# Substitutions in a minibinder against tRNA-specific adenosine deaminase 2

The target, tRNA-specific adenosine deaminase 2: MEPLQITEEIQNWMHKAFQMAQDALNNGEVPVGCLMVYGNQVVGKGRNEVNETKNATQHAEMVAIDQVLDWCEMNSKKSTDVFENIVLYVTVEPCIMCAGALRLLKIPLVVYGCRNERFGGCGSVLNVSGDDIPDTGTKFKCIGGYQAEKAIELLKTFYKQENPNAPKSKVRKKE

The starting binder, 71 residues long: GMKELVEITKQHLRNFAMFFKRKGFDPRQVRRLLRHAVKVLKKYLRSIAGPGDEPYLKDFDAFGDEFLAQQ

A model of the two together, with the target as the first chain:
């Protein structure tokens, strides 16, 4: 077993990710919390900009990646070195496309809450983190299922609120 | 339904390719990843398909082939 400090560190960052998800819920946004941590410093935060514009154009992980790139530029850091030393903490399993980005960036570790049963790329639909795809980024380790029930509850709460007074809604929901 | 899911899936693939192109990732690695993703998504969509979904599945197959040819 690793030292308790390593386990406690994961718990602390996931707590912050869940706080972000709760804040998003309180503001009528998709409740996904996403943090990219480099050297005990948050260098990227993801949020779902889709709700602000009502378009489904960007995932929280992609937002966080852009912030890390900006941080690297502002701090004169080589982005490849920074990403290779990042841990991603996210309340929902990255989708296939986001997992692909993480693999090409060579992020070594992703900790996630609930599964993305529909589009999950870290073991649910496709295992981009561990698949043998020659000369294509670097496989990464995943620790999934962390407080999965809490992550699911946040998502269910959000989708119950989205159109409370609509006469009928057949809008497909993500979980 | 399947029609909407196919359109959302197409859009995810377009956004993914555009993101990697803008950020200067190695085009060969991106192509390999996209080829793998399209292959898996074709199988996934068929695994959850119901009666009457074949036209949308064929639409995605054609999209996938054209999409990969452009990468």
């Amino acid at each position: 077993m690793e030292p308790l400090q390593i386990t406690e560190e994961i718990q602390n960052w996931m707590h912050k990710a869940f706080q972000m998800a709760q804040d998003a819920l309180n503001n009528g946004e998709v409740p996904v919390g996403c943090l990219m941590v480099y050297g005990n410093q948050v260098v990227g935060k993801g949020r779902n900009e889709v709700n602000e514009t009502k378009n489904a154009t960007q995932h929280a992980e992609m937002v966080a990646i852009d912030q890390v790139l900006d941080w690297c530029e502002m701090n004169s850091k080589k982005s490849t070195d920074v990403f290779e030393n990042i841990v991603l903490y996210v309340t929902v399993e990255p989708c296939i496309m986001c997992a692909g980005a993480l693999r090409l960036l060579k992020i070594p570790l992703v900790v996630y809450g609930c599964r993305n049963e529909r589009f999950g790329g870290c073991g649910s639909v496709l295992n981009v983190s561990g698949d043998d795809i020659p000369d294509t980024g670097t496989k990464f380790k995943c620790i999934g299922g962390y407080q999965a029930e809490k992550a699911i509850e946040l998502l269910k709460t959000f989708y119950k609120q989205e159109n409370p007074n609509a006469p009928k809604s057949k809008v497909r929901k993500k979980e | 339904g399947m029609k909407e899911l196919v359109e959302i899936t197409k859009q995810h693939l377009r956004n993914f390719a555009m993101f990697f192109k803008r950020k200067g990732f190695d085009p060969r690695q991106v192509r390999r990843l996209l080829r793998h993703a399209v292959k898996v998504l074709k199988k996934y969509l068929r695994s959850i398909a119901g009666p009457g979904d074949e036209p949308y599945l064929k639409d995605f197959d054609a999209f996938g082939d054209e999409f990969l040819a452009q990468q």

The site combines target helices bearing Met62, Asp66, Met97, Gly100 and Leu104 with target loops around Phe119, Leu126 and Asp131 to Gly137. The binder meets it with two helices and their connecting loop. All structures and outcomes here are computed predictions, untested by experiment. Residues belong to the binder unless assigned to the target.

## The two helices

Q: Ala37, in helix 2, grazes target Leu126. Is Ala37Pro likely to hurt the interaction?

A: Yes, predicted binding is far worse, so the start remains the running best. No reliable pose emerges, probably because proline disrupts the helix's backbone hydrogen bonds.

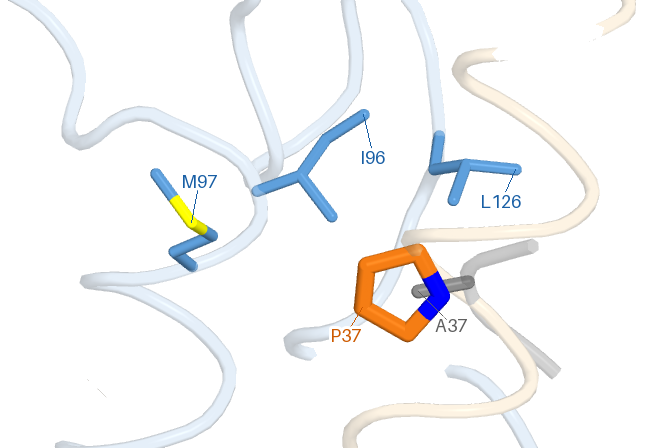
Ala37Pro near target Ile96, Met97 and Leu126, with the old side chain gray, the new orange and the target's residues blue. These views use one predicted model apiece and draw its polar contacts as dashes; the discussion ignores those that don't recur across predictions.

Q: In helix 1, Ile8 lacks steady contact and Phe19 rests on target Met62 and Ile65. Do Ile8Ala and Phe19Tyr improve affinity?

A: Yes, predicted affinity improves greatly, and both are kept. Ala8 meets target Phe119, while Tyr19 lies against target Thr57, Met62 and Met97. Less bulk at position 8 may let the helix settle, and tyrosine may suit a partly polar edge, but neither substitution is tested alone.

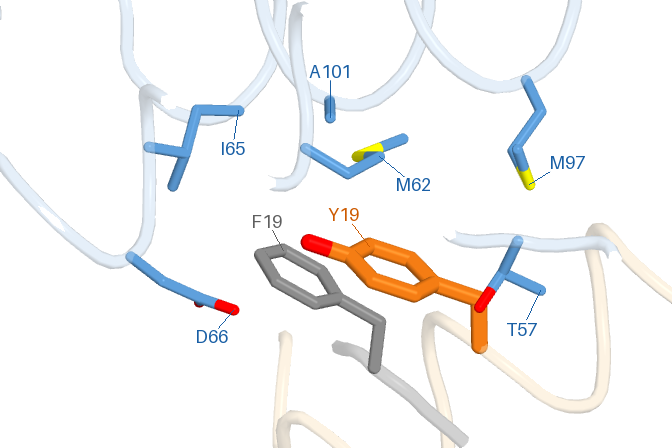
Phe19Tyr among target Thr57, Met62, Ile65 and Met97.

Q: Val40, in helix 2, touches target Leu126. How would you describe the impact of Val40Lys?

A: Strongly positive, by prediction, and it joins the running best. Lys40 touches the same leucine, so the contacts leave the gain unexplained.

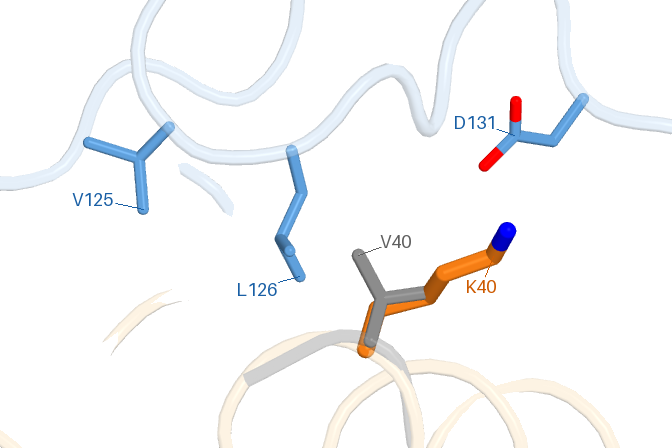
Val40Lys beside target Val125, Leu126 and Asp131.

Q: Ala37 still only brushes target Leu126. Could you tell me whether Ala37Val hurts?

A: No, modelled binding stays about the same, and alanine remains. Valine nestles against target Ile96 and Leu126, suggesting room for a larger nonpolar group but little reward.

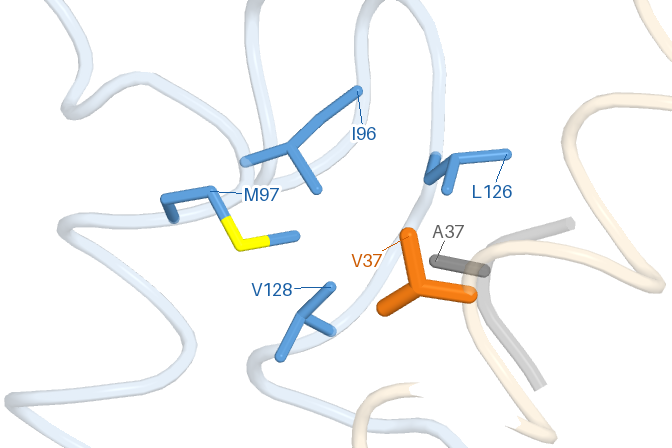
Ala37Val beside target Ile96 and Leu126.

Q: In helix 2, Arg32 hydrogen-bonds to target Asp135's backbone, while His36 bonds to target Asp131 and touches target Ile133. Do Arg32Asn and His36Gln improve affinity?

A: No, predicted affinity is steady, and neither is kept. Asn32 hydrogen-bonds to target Thr136 and the backbone of target Pro134, while Gln36 retains only target Ile133. The new bonds may offset the lost ones.

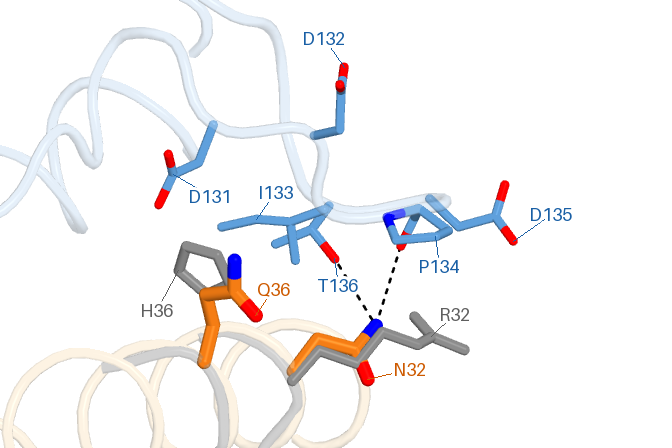
Arg32Asn and His36Gln along target Asp131 to Thr136.

## Around the target's Gly100 and Leu104

Q: In helix 1, Phe20 covers target Gly100, Ala101 and Leu104, while Arg22 has no steady partner. What impact do Phe20Tyr and Arg22Ser have?

A: A negligible one is expected, and the running best stands. Tyr20 hydrogen-bonds to the target backbone at Met97 and Ala101 but leaves target Leu104, perhaps an even trade. Ser22 makes no lasting contact.

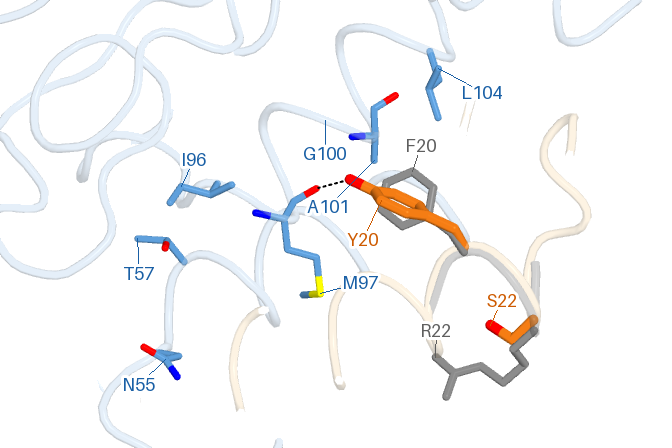
Phe20Tyr and Arg22Ser with target Thr57, Met97, Ala101 and Leu104.

Q: Phe25, in the loop, leans on target Leu104 and Leu105, and Ala37 skims target Leu126. Are Phe25Asn and Ala37Asp likely to hurt?

A: Yes, predicted binding weakens, and both are dropped. Asn25 hardly reaches target Leu104, and Asp37 presses against target Ile96 and Leu126. Lost hydrophobic cover, a charge against nonpolar residues, or both could be responsible.

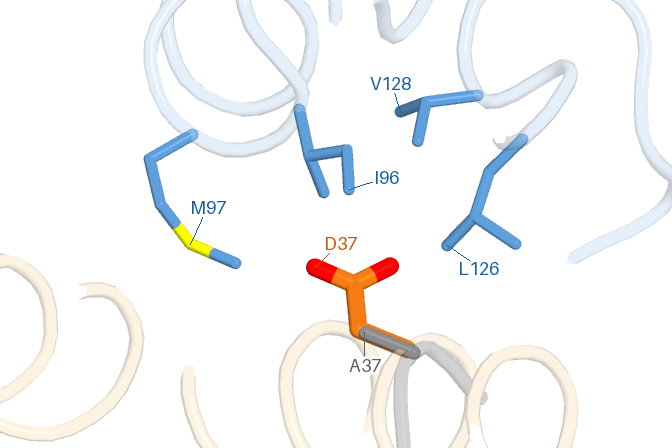
Ala37Asp beside target Ile96 and Leu126.

Q: With Phe20 lying over target Gly100, Ala101 and Leu104, does Phe20Tyr alone improve affinity?

A: No, computed affinity holds level, so phenylalanine stays. Tyrosine keeps those contacts and hydrogen-bonds to the target backbone at Met97 and Ala101, which may merely repay the cost of stripping water from its hydroxyl.

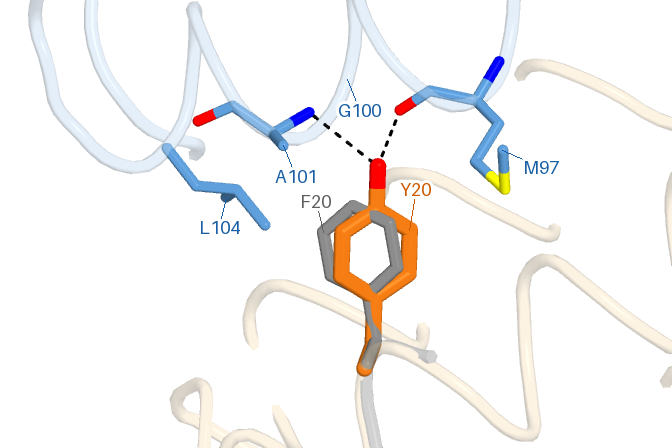
Phe20Tyr with target Met97, Gly100, Ala101 and Leu104.

Q: Leu33, in helix 2, sits against target Gly100, Leu104 and Thr136. How does Leu33Pro affect binding?

A: Very negatively, by prediction, and it is discarded. The binder can no longer be placed reliably. Proline probably both distorts the helix and removes hydrophobic packing.

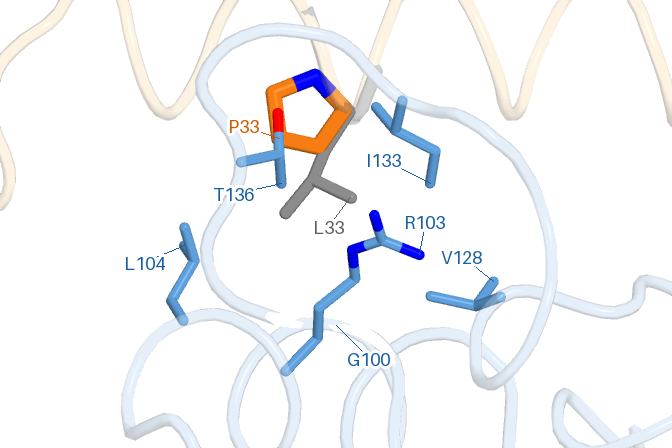
Leu33Pro near target Gly100, Leu104 and Thr136.

Q: In helix 1, Phe16 touches target Ile96 and Met97, and Phe20 covers target Gly100, Ala101 and Leu104. Would Phe16Tyr and Phe20Trp hurt?

A: Yes, modelled binding suffers, and neither is kept. Tyr16 holds the same partners, Trp20 shifts to target Met97 and Gly100, and Gln29 and Arg32 lose their earlier bonds to the target backbone, though Gln29 gains another. The combined bulk may displace the binder.

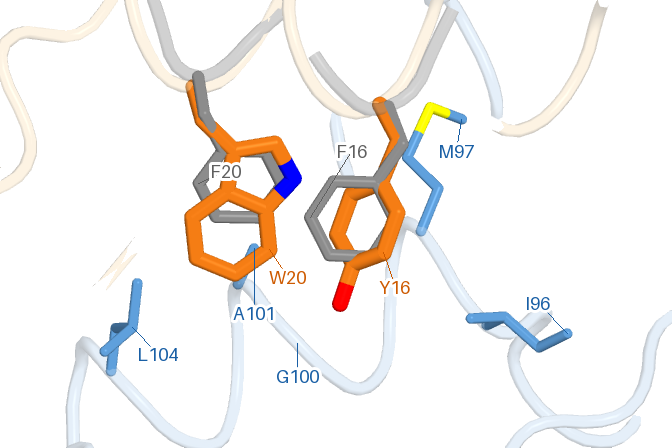
Phe16Tyr and Phe20Trp with target Ile96, Met97, Gly100 and Leu104.

## Facing the target's loops

Q: Arg32 lies against target Asp135 and bonds to its backbone. Does Arg32Glu improve affinity?

A: No, predicted affinity is about unchanged, and arginine stays. Glu32 only skims target Ile133, Pro134 and Thr136, suggesting that the lost bond contributes little.

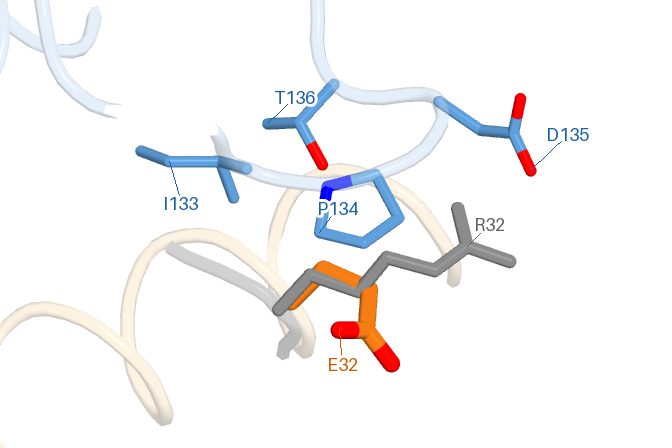
Arg32Glu along target Ile133 to Thr136.

Q: His12, in helix 1, touches target Cys95 and Phe119 and hydrogen-bonds to target Met97's backbone. What is the impact of His12Val?

A: Negligible, as modelled, so histidine remains. Valine keeps only target Phe119, and that nonpolar contact may be enough here.

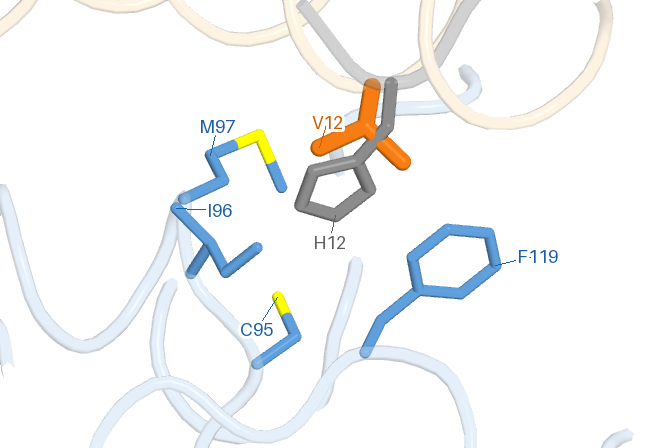
His12Val near target Cys95, Met97 and Phe119.

Q: Leu33 fits against target Gly100, Leu104 and Thr136. Is Leu33Asn likely to hurt?

A: Yes, predicted binding falls sharply, and leucine stays. No dependable pose is found. Asparagine is similar in size but polar and less suited to helices, so, like proline, it may compromise both packing and fold.

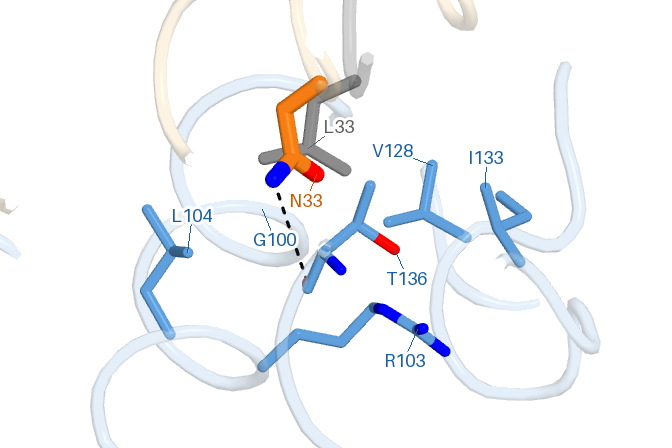
Leu33Asn near target Gly100, Leu104 and Thr136.

Q: Arg22 lacks steady contact, while Leu41, in helix 2, rests on target Leu126. Do Arg22Pro and Leu41Asp improve affinity?

A: No, computed affinity drops steeply, and both are discarded. Pro22 has no steady partner, Asp41 just brushes target Ile96 and Leu126, and Ala8 loses target Phe119. A strained helix 1 or a charge at a hydrophobic patch could each contribute.

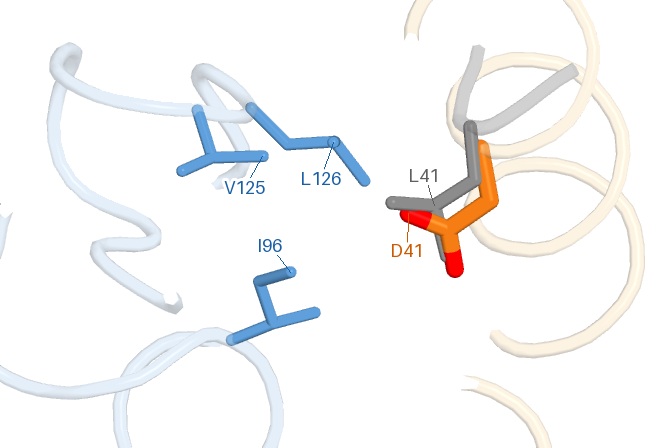
Leu41Asp near target Ile96, Val125 and Leu126.

## Helix 1 and the connecting loop

Q: Phe16 contacts target Ile96 and Met97. How would you describe the impact of Phe16Ala?

A: Positive, by prediction, and it enters the running best. Ala16 touches only target Met97. The contacts alone do not explain the gain, though removing the ring may ease crowding.

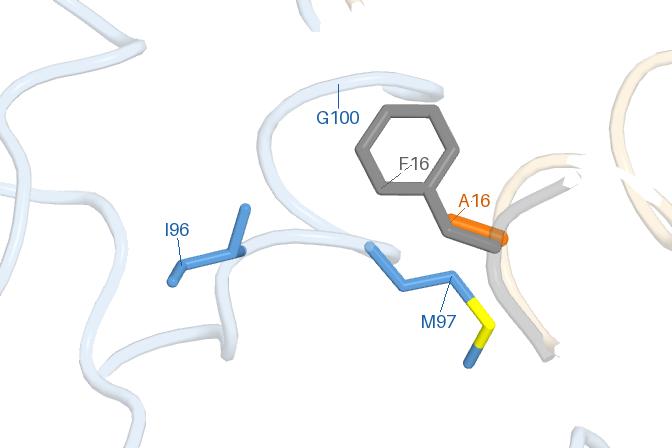
Phe16Ala beside target Ile96, Met97 and Gly100.

Q: Phe20 covers target Gly100, Ala101 and Leu104, and Phe25 meets target Ala101, Leu104 and Leu105. Are Phe20Ser and Phe25Trp likely to hurt?

A: Yes, weaker binding is expected, and neither is kept. Ser20 loses steady contact while Trp25 retains its partners. The missing ring at position 20 seems the likelier cause, though this step cannot separate the two.

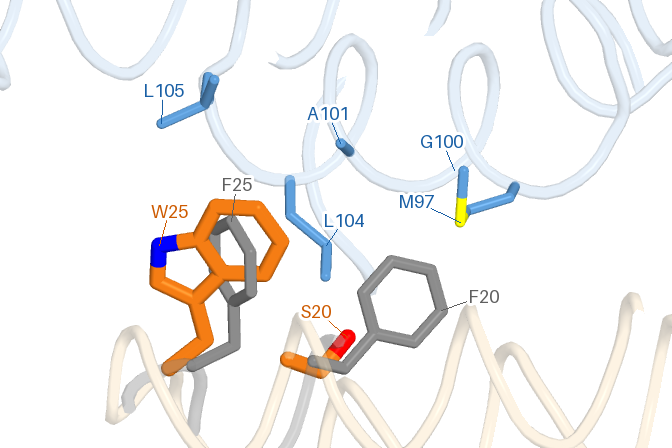
Phe20Ser and Phe25Trp with target Gly100, Ala101, Leu104 and Leu105.

Q: Glu4, early in helix 1, grazes target Arg118. Does Glu4Gly improve affinity?

A: No, predicted affinity is steady, and glutamate remains. Glycine makes similarly faint contact, suggesting a peripheral position.

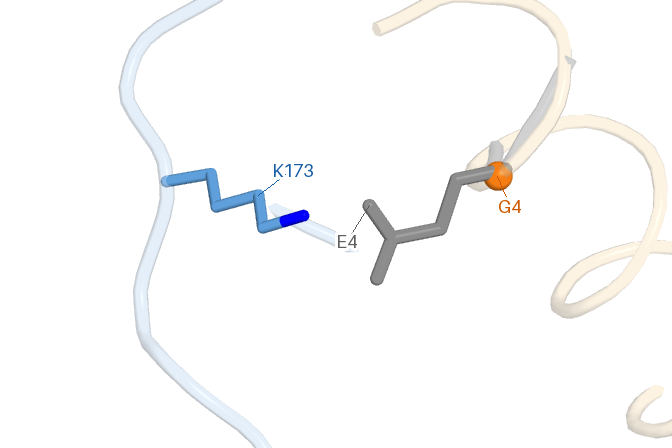
Glu4Gly with target Lys173.

Q: Leu5 also just reaches target Arg118. What impact does Leu5Ser have?

A: Next to none is predicted, and the running best stands. Serine has no steady partner, but there is probably little to lose here.

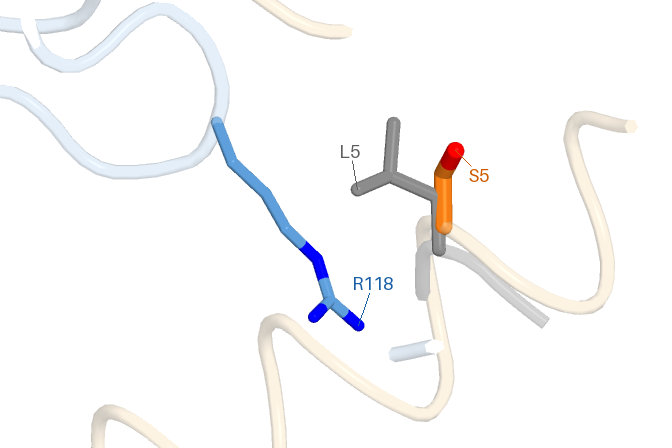
Leu5Ser near target Arg118.

## The whole interface

The overall best carries Ile8Ala, Phe16Ala, Phe19Tyr and Val40Lys. Its interface is confidently modelled, and it is predicted to bind far better than the start.

Its sequence: GMKELVEATKQHLRNAAMYFKRKGFDPRQVRRLLRHAVKKLKKYLRSIAGPGDEPYLKDFDAFGDEFLAQQ

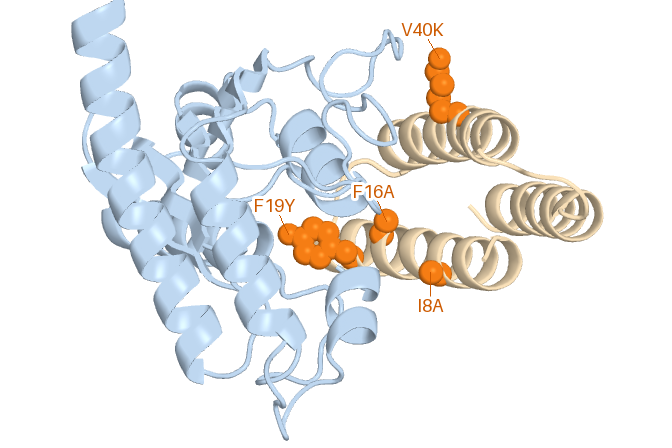
The final complex, with the target pale blue, the binder pale orange and side chains that differ from the start as orange spheres.

The predictions favor a hydrophobic center, with an aromatic ring of phenylalanine or tyrosine size at position 20, Phe25 and Leu33 covering the target from Gly100 to Leu105. They also favor a small alanine at 16 against target Met97, Ala8 together with Tyr19, and lysine at 40, which flanks target Leu126 alongside Leu41.

Around this center, Lys23 forms a salt bridge with target Asp66, and Gln29, Arg32 and His36 hydrogen-bond to a target loop. Positions 4, 5, 12, 32 and 36 tolerate the substitutions tried, and added hydrogen bonds need not raise predicted affinity.

The predictions argue against proline within the helices and a polar residue at 33. Less firmly, since these changes come paired with others, they discourage aspartate at 37 or 41, asparagine at 25, and a much smaller or larger side chain at 20.